# Changing a minibinder against bacterial purine nucleoside phosphorylase

The target is a bacterial purine nucleoside phosphorylase.

Target sequence: MKTAMRMLSKTDFIIPDWPAPANVKAIQTTRNGGFSVAPYHSLNLGEHVQDDALSVTKNRQLLRQYLPSEPVWLNQVHGIEVIDAAISPCLEDADASFSTHKNVVCVTMTADCLPVLLCNQEGTAVAAIHAGWRSLCDGVIEATIKTLGMQSSDLMAWLGPAIGPKAFEVGHEVLLAFMTQDTQAEQAFSPVGNKWLADLYLIARQRLNKQGITKIYGGGECTYHNSDQYFSFRRDGITGRMATMIWFE

Starting binder: DDDDDDDDDDDSKEAKRKFKDMLMEFLREQEKKHEEGGDDDDDDDDDYPFTAEQFDRMKEIILYLAKRL

In silico complex, binder last:
């Protein structure tokens, strides 16, 4: 049986528009192009969201055709642990991974949380980061940059689709968690009724800038509002997961 | 304050007071949770395990926000 008989369309995934070296490759999936049925219609890549396991396997096999190796899937726990994807087994508890080895696919899965990709100018290191608000607040971006151990001026970042600032309603605890660390974070919050609208993209830009990374690309999407393209947990509750992947050749 | 602008100022003062009251009530709730210990793994769950230093700073942050708003 030939799984290669079915292919993803150009509109089923996103290639980051950033000035990465030519040997650095990255793919952002959408919700489209897979085998899953509602409420996971259709390219669900998450094994832990109660979708049919055969559908997820088929979806991952579809995706695999575009990758040099199996992604090093994480067990994301909203922490700041960063693993070396070249030597770590799949499903380690972590919210970020990096590689300095060719053809090792770093990955994060999301449905509203912010995916962040990093690479260096030489194309010799890559990272993928799951930046939900807790991990972002606790320093997962900072931990990943520290683990890479490279000059920040040599790094660039791409911000993948997340829940946008016109949809991400959060409570006072989220605002206060960020502001008790850095009052500049107030700029990323707007009051709405008894809650706040939070801008994950602006918070991530602030933290990347503080680490010395000024080459920041992407952002501006909203997974909640664009239901044709994105899974969103905040919108749908029971739904699938997208993947954000990076490797170098 | 019987000037024509007092109604707008009174509405703004009342809104700031209500917002400050909400933040102070939230602080008291978080202090209770901190004493009891809380944990949260869900994407949409708003619980966050504040450190003791963060609790010390929350009152200052709340007062700062109330003055700005």
């Amino acid at each position: 049986m030939k799984t290669a008989m079915r292919m993803l369309s150009k509109t089923d995934f996103i290639i980051p528009d950033w000035p990465a070296p030519a040997n650095v490759k990255a793919i952002q999936t959408t919700r489209n192009g897979g085998f899953s049925v509602a409420p996971y219609h259709s390219l669900n890549l998450g094994e832990h969201v109660q979708d049919d396991a055969l559908s997820v396997t088929k979806n991952r096999q579809l995706l695999r055709q575009y990758l040099p190796s199996e992604p090093v899937w994480l067990n994301q726990v909203h922490g700041i642990e960063v693993i070396d994807a070249a030597i770590s087994p799949c499903l380690e508890d972590a919210d970020a991974s990096f590689s300095t080895h060719k053809n090792v696919v770093c990955v994060t899965m999301t449905a509203d949380c912010l995916p962040v990709l990093l690479c260096n100018q030489e194309g010799t290191a890559v990272a993928a980061i799951h930046a939900g608000w807790r991990s972002l607040c606790d320093g997962v971006i900072e931990a990943t940059i520290k683990t890479l151990g490279m000059q920040s001026s040599d790094l660039m970042a791409w911000l993948g689709p997340a829940i946008g600032p016109k949809a991400f309603e959060v409570g006072h605890e989220v605002l206060l968690a960020f502001m008790t660390q850095d009052t500049q974070a107030e700029q990323a919050f707007s009051p709405v009724g008894n809650k706040w609208l939070a801008d994950l993209y602006l918070i991530a830009r602030q933290r990347l800038n503080k680490q010395g990374i000024t080459k920041i690309y992407g952002g501006g999407e909203c997974t909640y509002h664009n239901s044709d393209q994105y899974f969103s947990f905040r919108r749908d509750g029971i739904t699938g997961r997208m993947a954000t992947m990076i490797w170098f050749e | 304050d019987d000037d024509d602008d007092d109604d707008d100022d009174d509405d703004s003062k009342e809104a700031k007071r209500k917002f400050k009251d909400m933040l102070m009530e939230f602080l008291r709730e978080q202090e209770k949770k901190h004493e009891e210990g809380g944990d949260d793994d869900d994407d949409d769950d708003d619980d966050y395990p504040f450190t003791a230093e963060q609790f010390d700073r929350m009152k200052e942050i709340i007062l700062y926000l109330a003055k700005r708003l």

All structures here are computer models, and every effect on binding is predicted from them rather than measured.

## 1. What happens with F26V/D47G?

The variant is predicted to bind more weakly than the starting design, which remains the incumbent. In the binder's first helix, Phe26 lies against the target's His172, Glu173 and Leu176, while Asp47 in the binder's loop makes a backbone hydrogen bond to target Arg134. The variant has no reliable placement on the target. Valine covers less surface and glycine loosens a backbone, but this pairing cannot show which change matters.

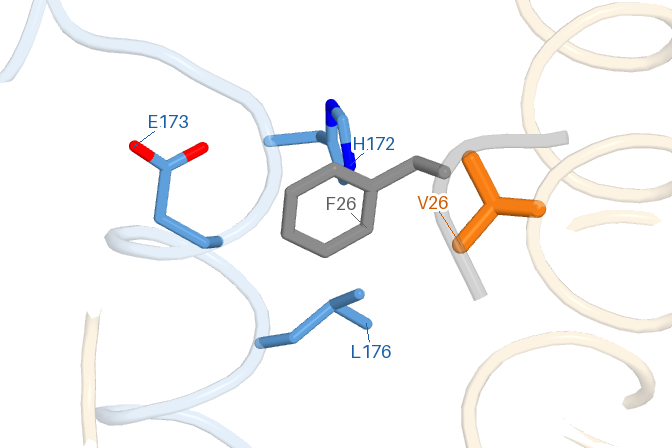
F26V beside target His172, Glu173 and Leu176, with the old side chain in gray, the new one in orange and target residues in blue. Only one of the repeated predictions is pictured each time, with dashes for its possible hydrogen bonds; the text goes by what most predictions agree on, which may be fewer bonds.

## 2. How does S12A compare?

Predicted binding is essentially unchanged, and Ser12 stays. Neither serine nor alanine makes a lasting contact with the target from this spot in the first helix, so removing the hydroxyl has little to disturb.

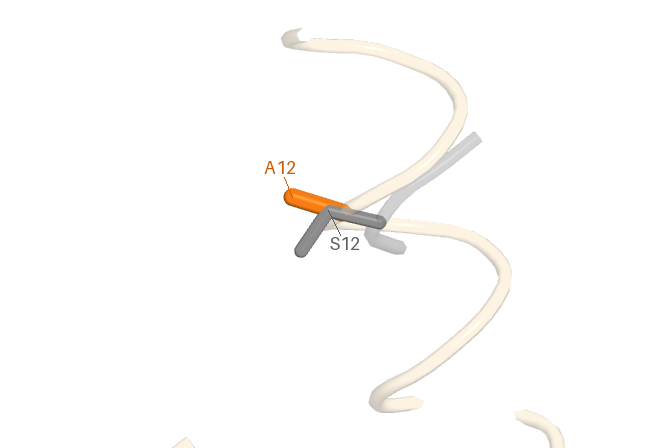
S12A, with no target residue near enough to draw.

## 3. What does D47S do?

It scores about level with the incumbent and is not kept. The loop's backbone hydrogen bond to target Arg134 gives way to a glancing contact. That suggests the bond contributes little by itself.

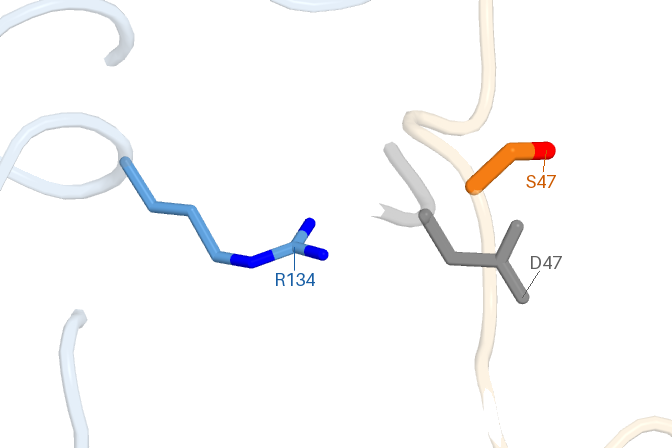
D47S beside target Arg134.

## 4. What comes of D46H?

The modelled interaction stays about as strong, so Asp46 remains. This binder loop residue rests against target Glu173, placing two negative charges close together. Histidine removes that pairing but only grazes target Trp133, Arg134 and Glu173, and the binder's Asp45 loses its backbone hydrogen bond to Arg134. Any relief of repulsion may be offset by the looser contact.

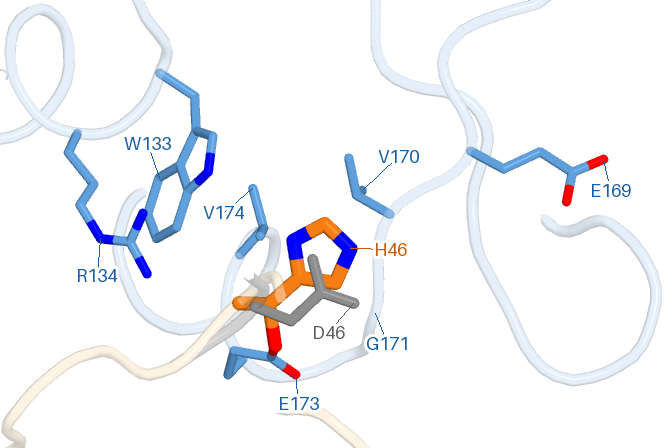
D46H among target residues including Trp133, Arg134 and Glu173.

## 5. How does D45E/Y64Q/L65V fare?

The combination is computed to be unfavorable and is dropped. In the incumbent's loop, Asp45 makes the backbone hydrogen bond to target Arg134. In its second helix, Tyr64 and Leu65 both cover target Met179, with Tyr64 hydrogen bonding to target Glu186 and Leu65 leaning on it. The variant finds no dependable pose. Shrinking two neighbors at once could leave Met179 poorly covered, though none of the three changes can be singled out.

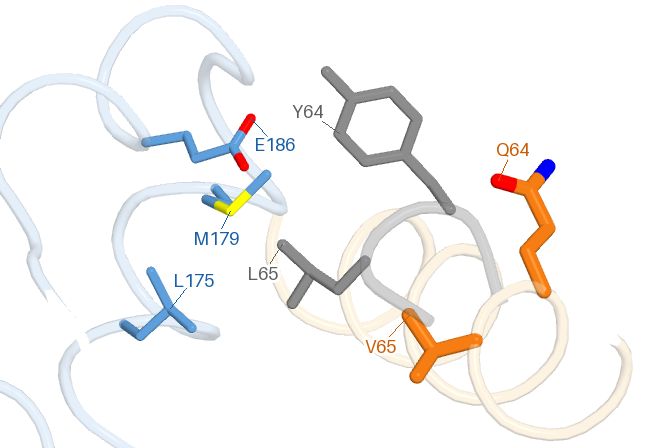
L65V and Y64Q laid onto the earlier design's pose, near target Leu175, Met179 and Glu186.

## 6. What is the effect of L65W?

Predicted binding is reduced, and Leu65 stays. Leucine fits against target Met179 and Glu186, whereas the tryptophan variant cannot be positioned with confidence. Both side chains are hydrophobic, so the likely difficulty is shape: a broad, rigid indole may not fit between the binder's second helix and the target.

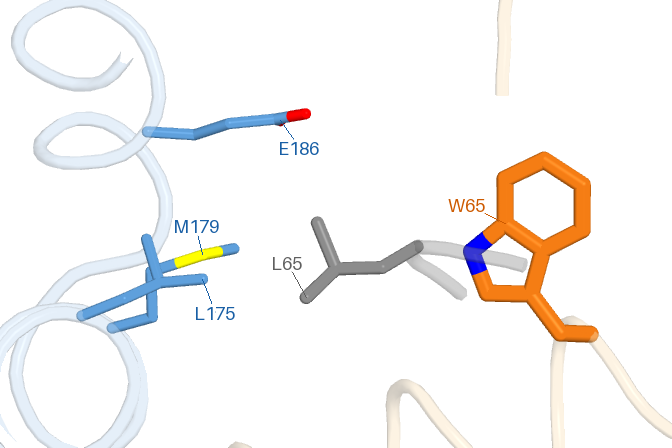
L65W laid onto the earlier design's pose, near target Leu175, Met179 and Glu186.

## 7. What about D47G alone?

The change is computed to be roughly neutral and is not adopted. Like serine, glycine trades the backbone hydrogen bond to target Arg134 for a faint touch. Position 47 therefore seems tolerant, and the first variant's setback probably came from F26V in that design or from the two changes together.

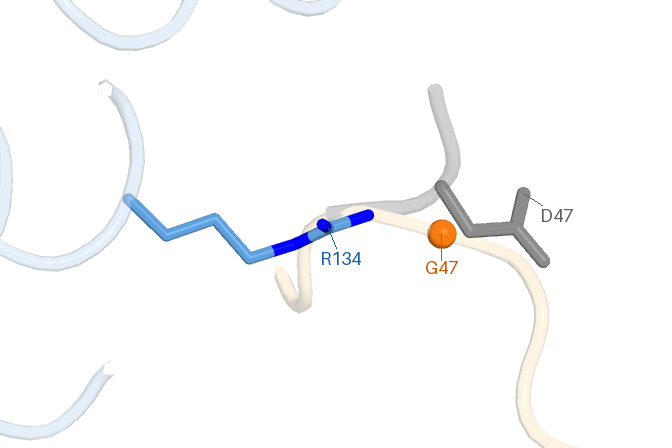
D47G beside target Arg134.

## 8. Does D44N make a difference?

Predicted binding is about the same, so the incumbent stands. Asparagine removes a negative charge from the binder's acidic loop, but neither residue holds a steady contact with the target.

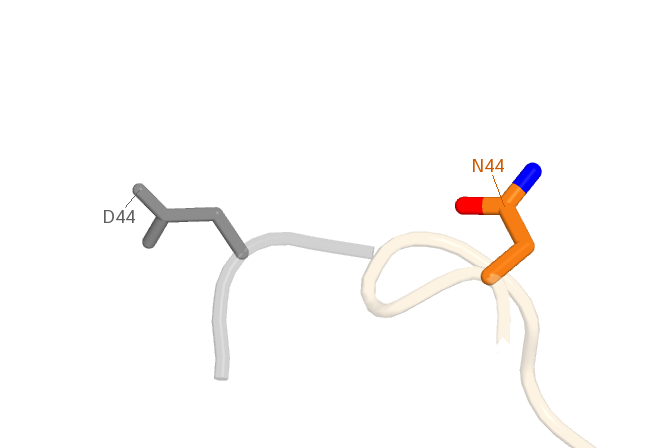
D44N, with the old binder laid onto the new pose and no target residue close enough to show.

## 9. Where does D43N/Y48R lead?

The modelled interaction gets weaker, and both changes are discarded. In the binder's loop, Asp43 has no regular target partner, but Tyr48 nestles against target Trp133 and Ala177 and hydrogen bonds to target Asp138. No convincing pose emerges for the variant. Arginine could in principle pair with Asp138, yet it lacks the aromatic ring and adds positive charge near target Arg134. Losing tyrosine is the likelier cause, although it is not tested alone.

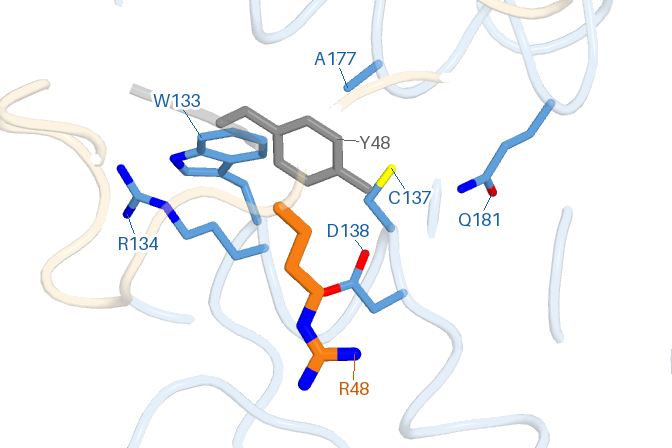
Y48R laid onto the earlier design's pose, among target residues including Trp133, Arg134, Asp138 and Ala177.

## 10. What follows from A15Y/F19M/K33R?

This variant is predicted to bind more tightly and becomes the incumbent. All three changes are in the first helix. Ala15 has no stable contact, while Tyr15 reaches target Pro191 and hydrogen bonds to the backbone of Gly193 in a target loop. Phe19 touches target His172 and Trp196, and Met19 retains only Trp196. Neither Lys33 nor Arg33 engages the target consistently. Tyrosine's reach is a plausible source of the gain, but the credit belongs to the set.

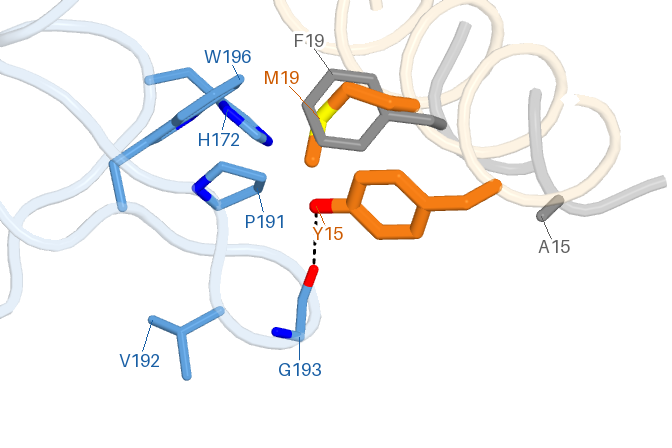
F19M and A15Y near target His172, Pro191, Val192, Gly193 and Trp196.

## 11. How does M22L/I61M turn out?

The pair scores below the incumbent and is left behind. Met22 in the binder's first helix meets target Asn194, and Ile61 in the second sits on target Leu176, Met179 and Thr180. The model cannot settle on a pose for the variant. Both changes preserve hydrophobicity but alter branching and flexibility, so a poorer fit at either site could be responsible.

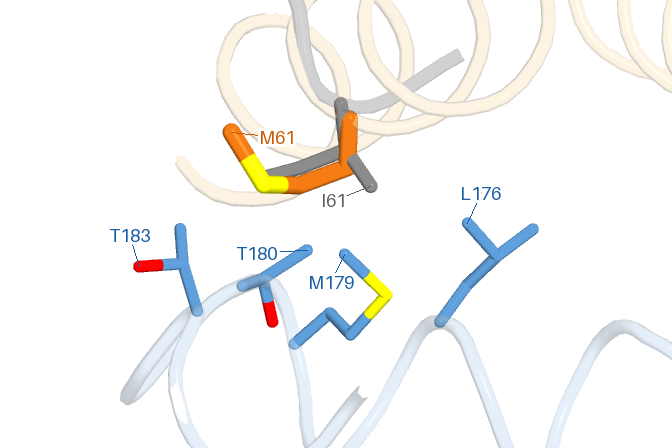
I61M near target Leu176, Met179, Thr180 and Thr183.

## 12. What does M22Q bring?

Predicted binding is improved, and Gln22 is carried forward. Glutamine rests on target Asn194 just as methionine does. Farther away, the binder's Gln54 gains a hydrogen bond to target Thr180, and its Arg68 gains contact with target Glu186. An amide may suit the polar surroundings of Asn194 better, but the contact at position 22 does not itself explain the gain.

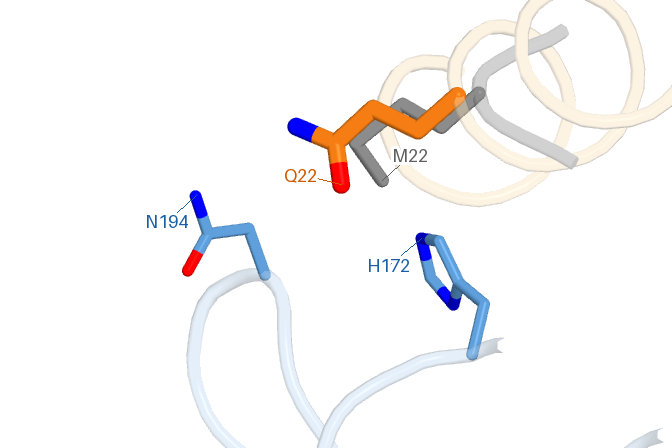
M22Q beside target His172 and Asn194.

## 13. What happens with L65V by itself?

The modelled interaction gets stronger, making this the new incumbent. Leu65 by now touches target Leu175, Met179 and Glu186. Valine keeps the first two and exchanges the charged Glu186 for Trp196, a better match for a hydrocarbon side chain. The binder's Leu69 also comes to rest on target Pro191 and Trp196, although its Ile61 loses contact with target Leu176.

A compact side chain may let the end of the helix sit closer, consistent with the result for tryptophan. The fifth variant also contained valine, so its accompanying changes or the earlier sequence probably account for that loss.

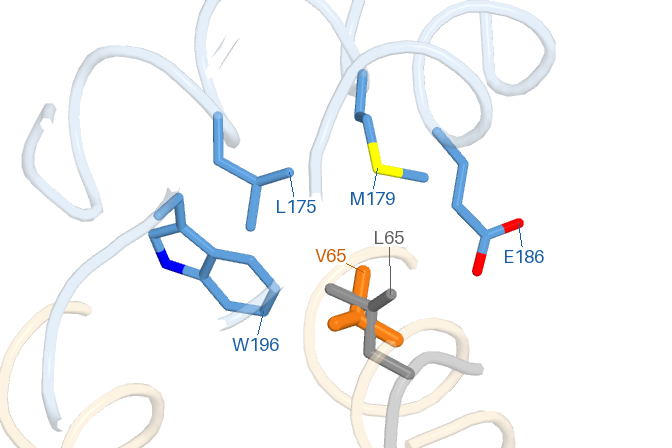
L65V among target Leu175, Met179, Glu186 and Trp196.

## 14. How does F26V/P49D compare?

The pair is computed to be favorable and is carried into the incumbent. Val26 keeps phenylalanine's contacts with target Glu173 and Leu176 but gives up His172. In the binder's loop, Pro49 only brushes target Arg134, and Asp49 has no lasting partner.

The rest of the interface shifts. Binder Gln22 now hydrogen bonds to target His172, Leu23 reaches target Leu176, and Met58 meets target Thr180. In exchange, binder Tyr15 leaves target Pro191, Phe50 leaves target Glu173, and Gln54 loses a hydrogen bond to the backbone of target Ala177.

Removing the ring may open His172 to Gln22, a residue the first variant lacked. That could explain why F26V appears in opposite outcomes, but a contribution from P49D cannot be excluded.

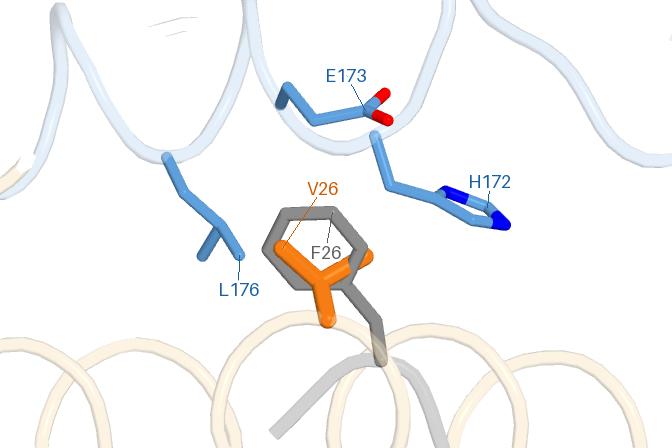
F26V beside target His172, Glu173 and Leu176.

## 15. What is the result of F50I/M58E?

This variant is predicted to bind far more weakly, and the incumbent is retained. Phe50 in the binder's loop covers target Leu176 and Ala177, and Met58 in the second helix lies on target Thr180. The variant has no trustworthy pose. Isoleucine removes a broad ring, while glutamate puts a charge where a nonpolar side chain was packed. Either could disrupt the interface or the binder's own fold.

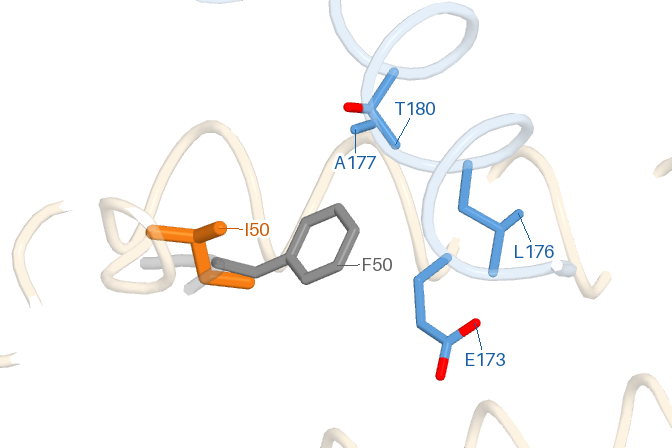
F50I laid onto the earlier design's pose, near target Glu173, Leu176, Ala177 and Thr180.

## Which design comes out on top?

The fourteenth variant is the best overall. It carries A15Y/F19M/M22Q/F26V/K33R/P49D/L65V, has a confidently modelled interface, and is predicted to bind far more tightly than the start.

Final binder: DDDDDDDDDDDSKEYKRKMKDQLMEVLREQEKRHEEGGDDDDDDDDDYDFTAEQFDRMKEIILYVAKRL

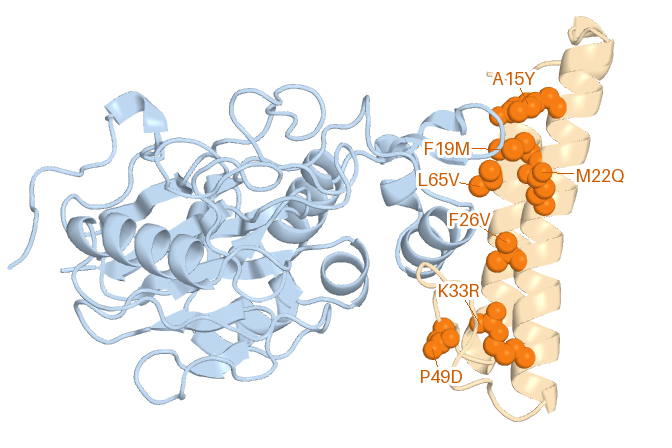
The final complex, with the target in pale blue, the binder in pale orange and side chains that differ from the start as orange spheres.

## What does this target want from a binder?

The predictions favor nonpolar cover over the target's helical surface at Leu175, Leu176, Ala177, Met179 and Thr180, extending to Trp196. Binder Leu23, Val26, Phe50, Met58, Ile61, Ile62 and Val65 cover the helix, while Met19, Val65 and Leu69 meet Trp196. Compact valine is preferred at position 65. At position 26 it is favored only in the later design containing Gln22 and Asp49.

Around this patch, the models favor side chains that both pack and make polar contacts. Binder Tyr15 hydrogen bonds to the target's Gly193 backbone, Gln22 to His172, Tyr48 to Asp138 and Tyr64 to Glu186, which also forms a salt bridge with binder Arg68. Most of these roles are inferred from contacts rather than isolated changes.

The predictions argue against tryptophan at binder position 65 and, less certainly because the changes came in groups, against replacing Tyr48, Phe50, Met58, Ile61 or Tyr64. The single changes tried at positions 12, 44, 46 and 47 make little difference to predicted binding.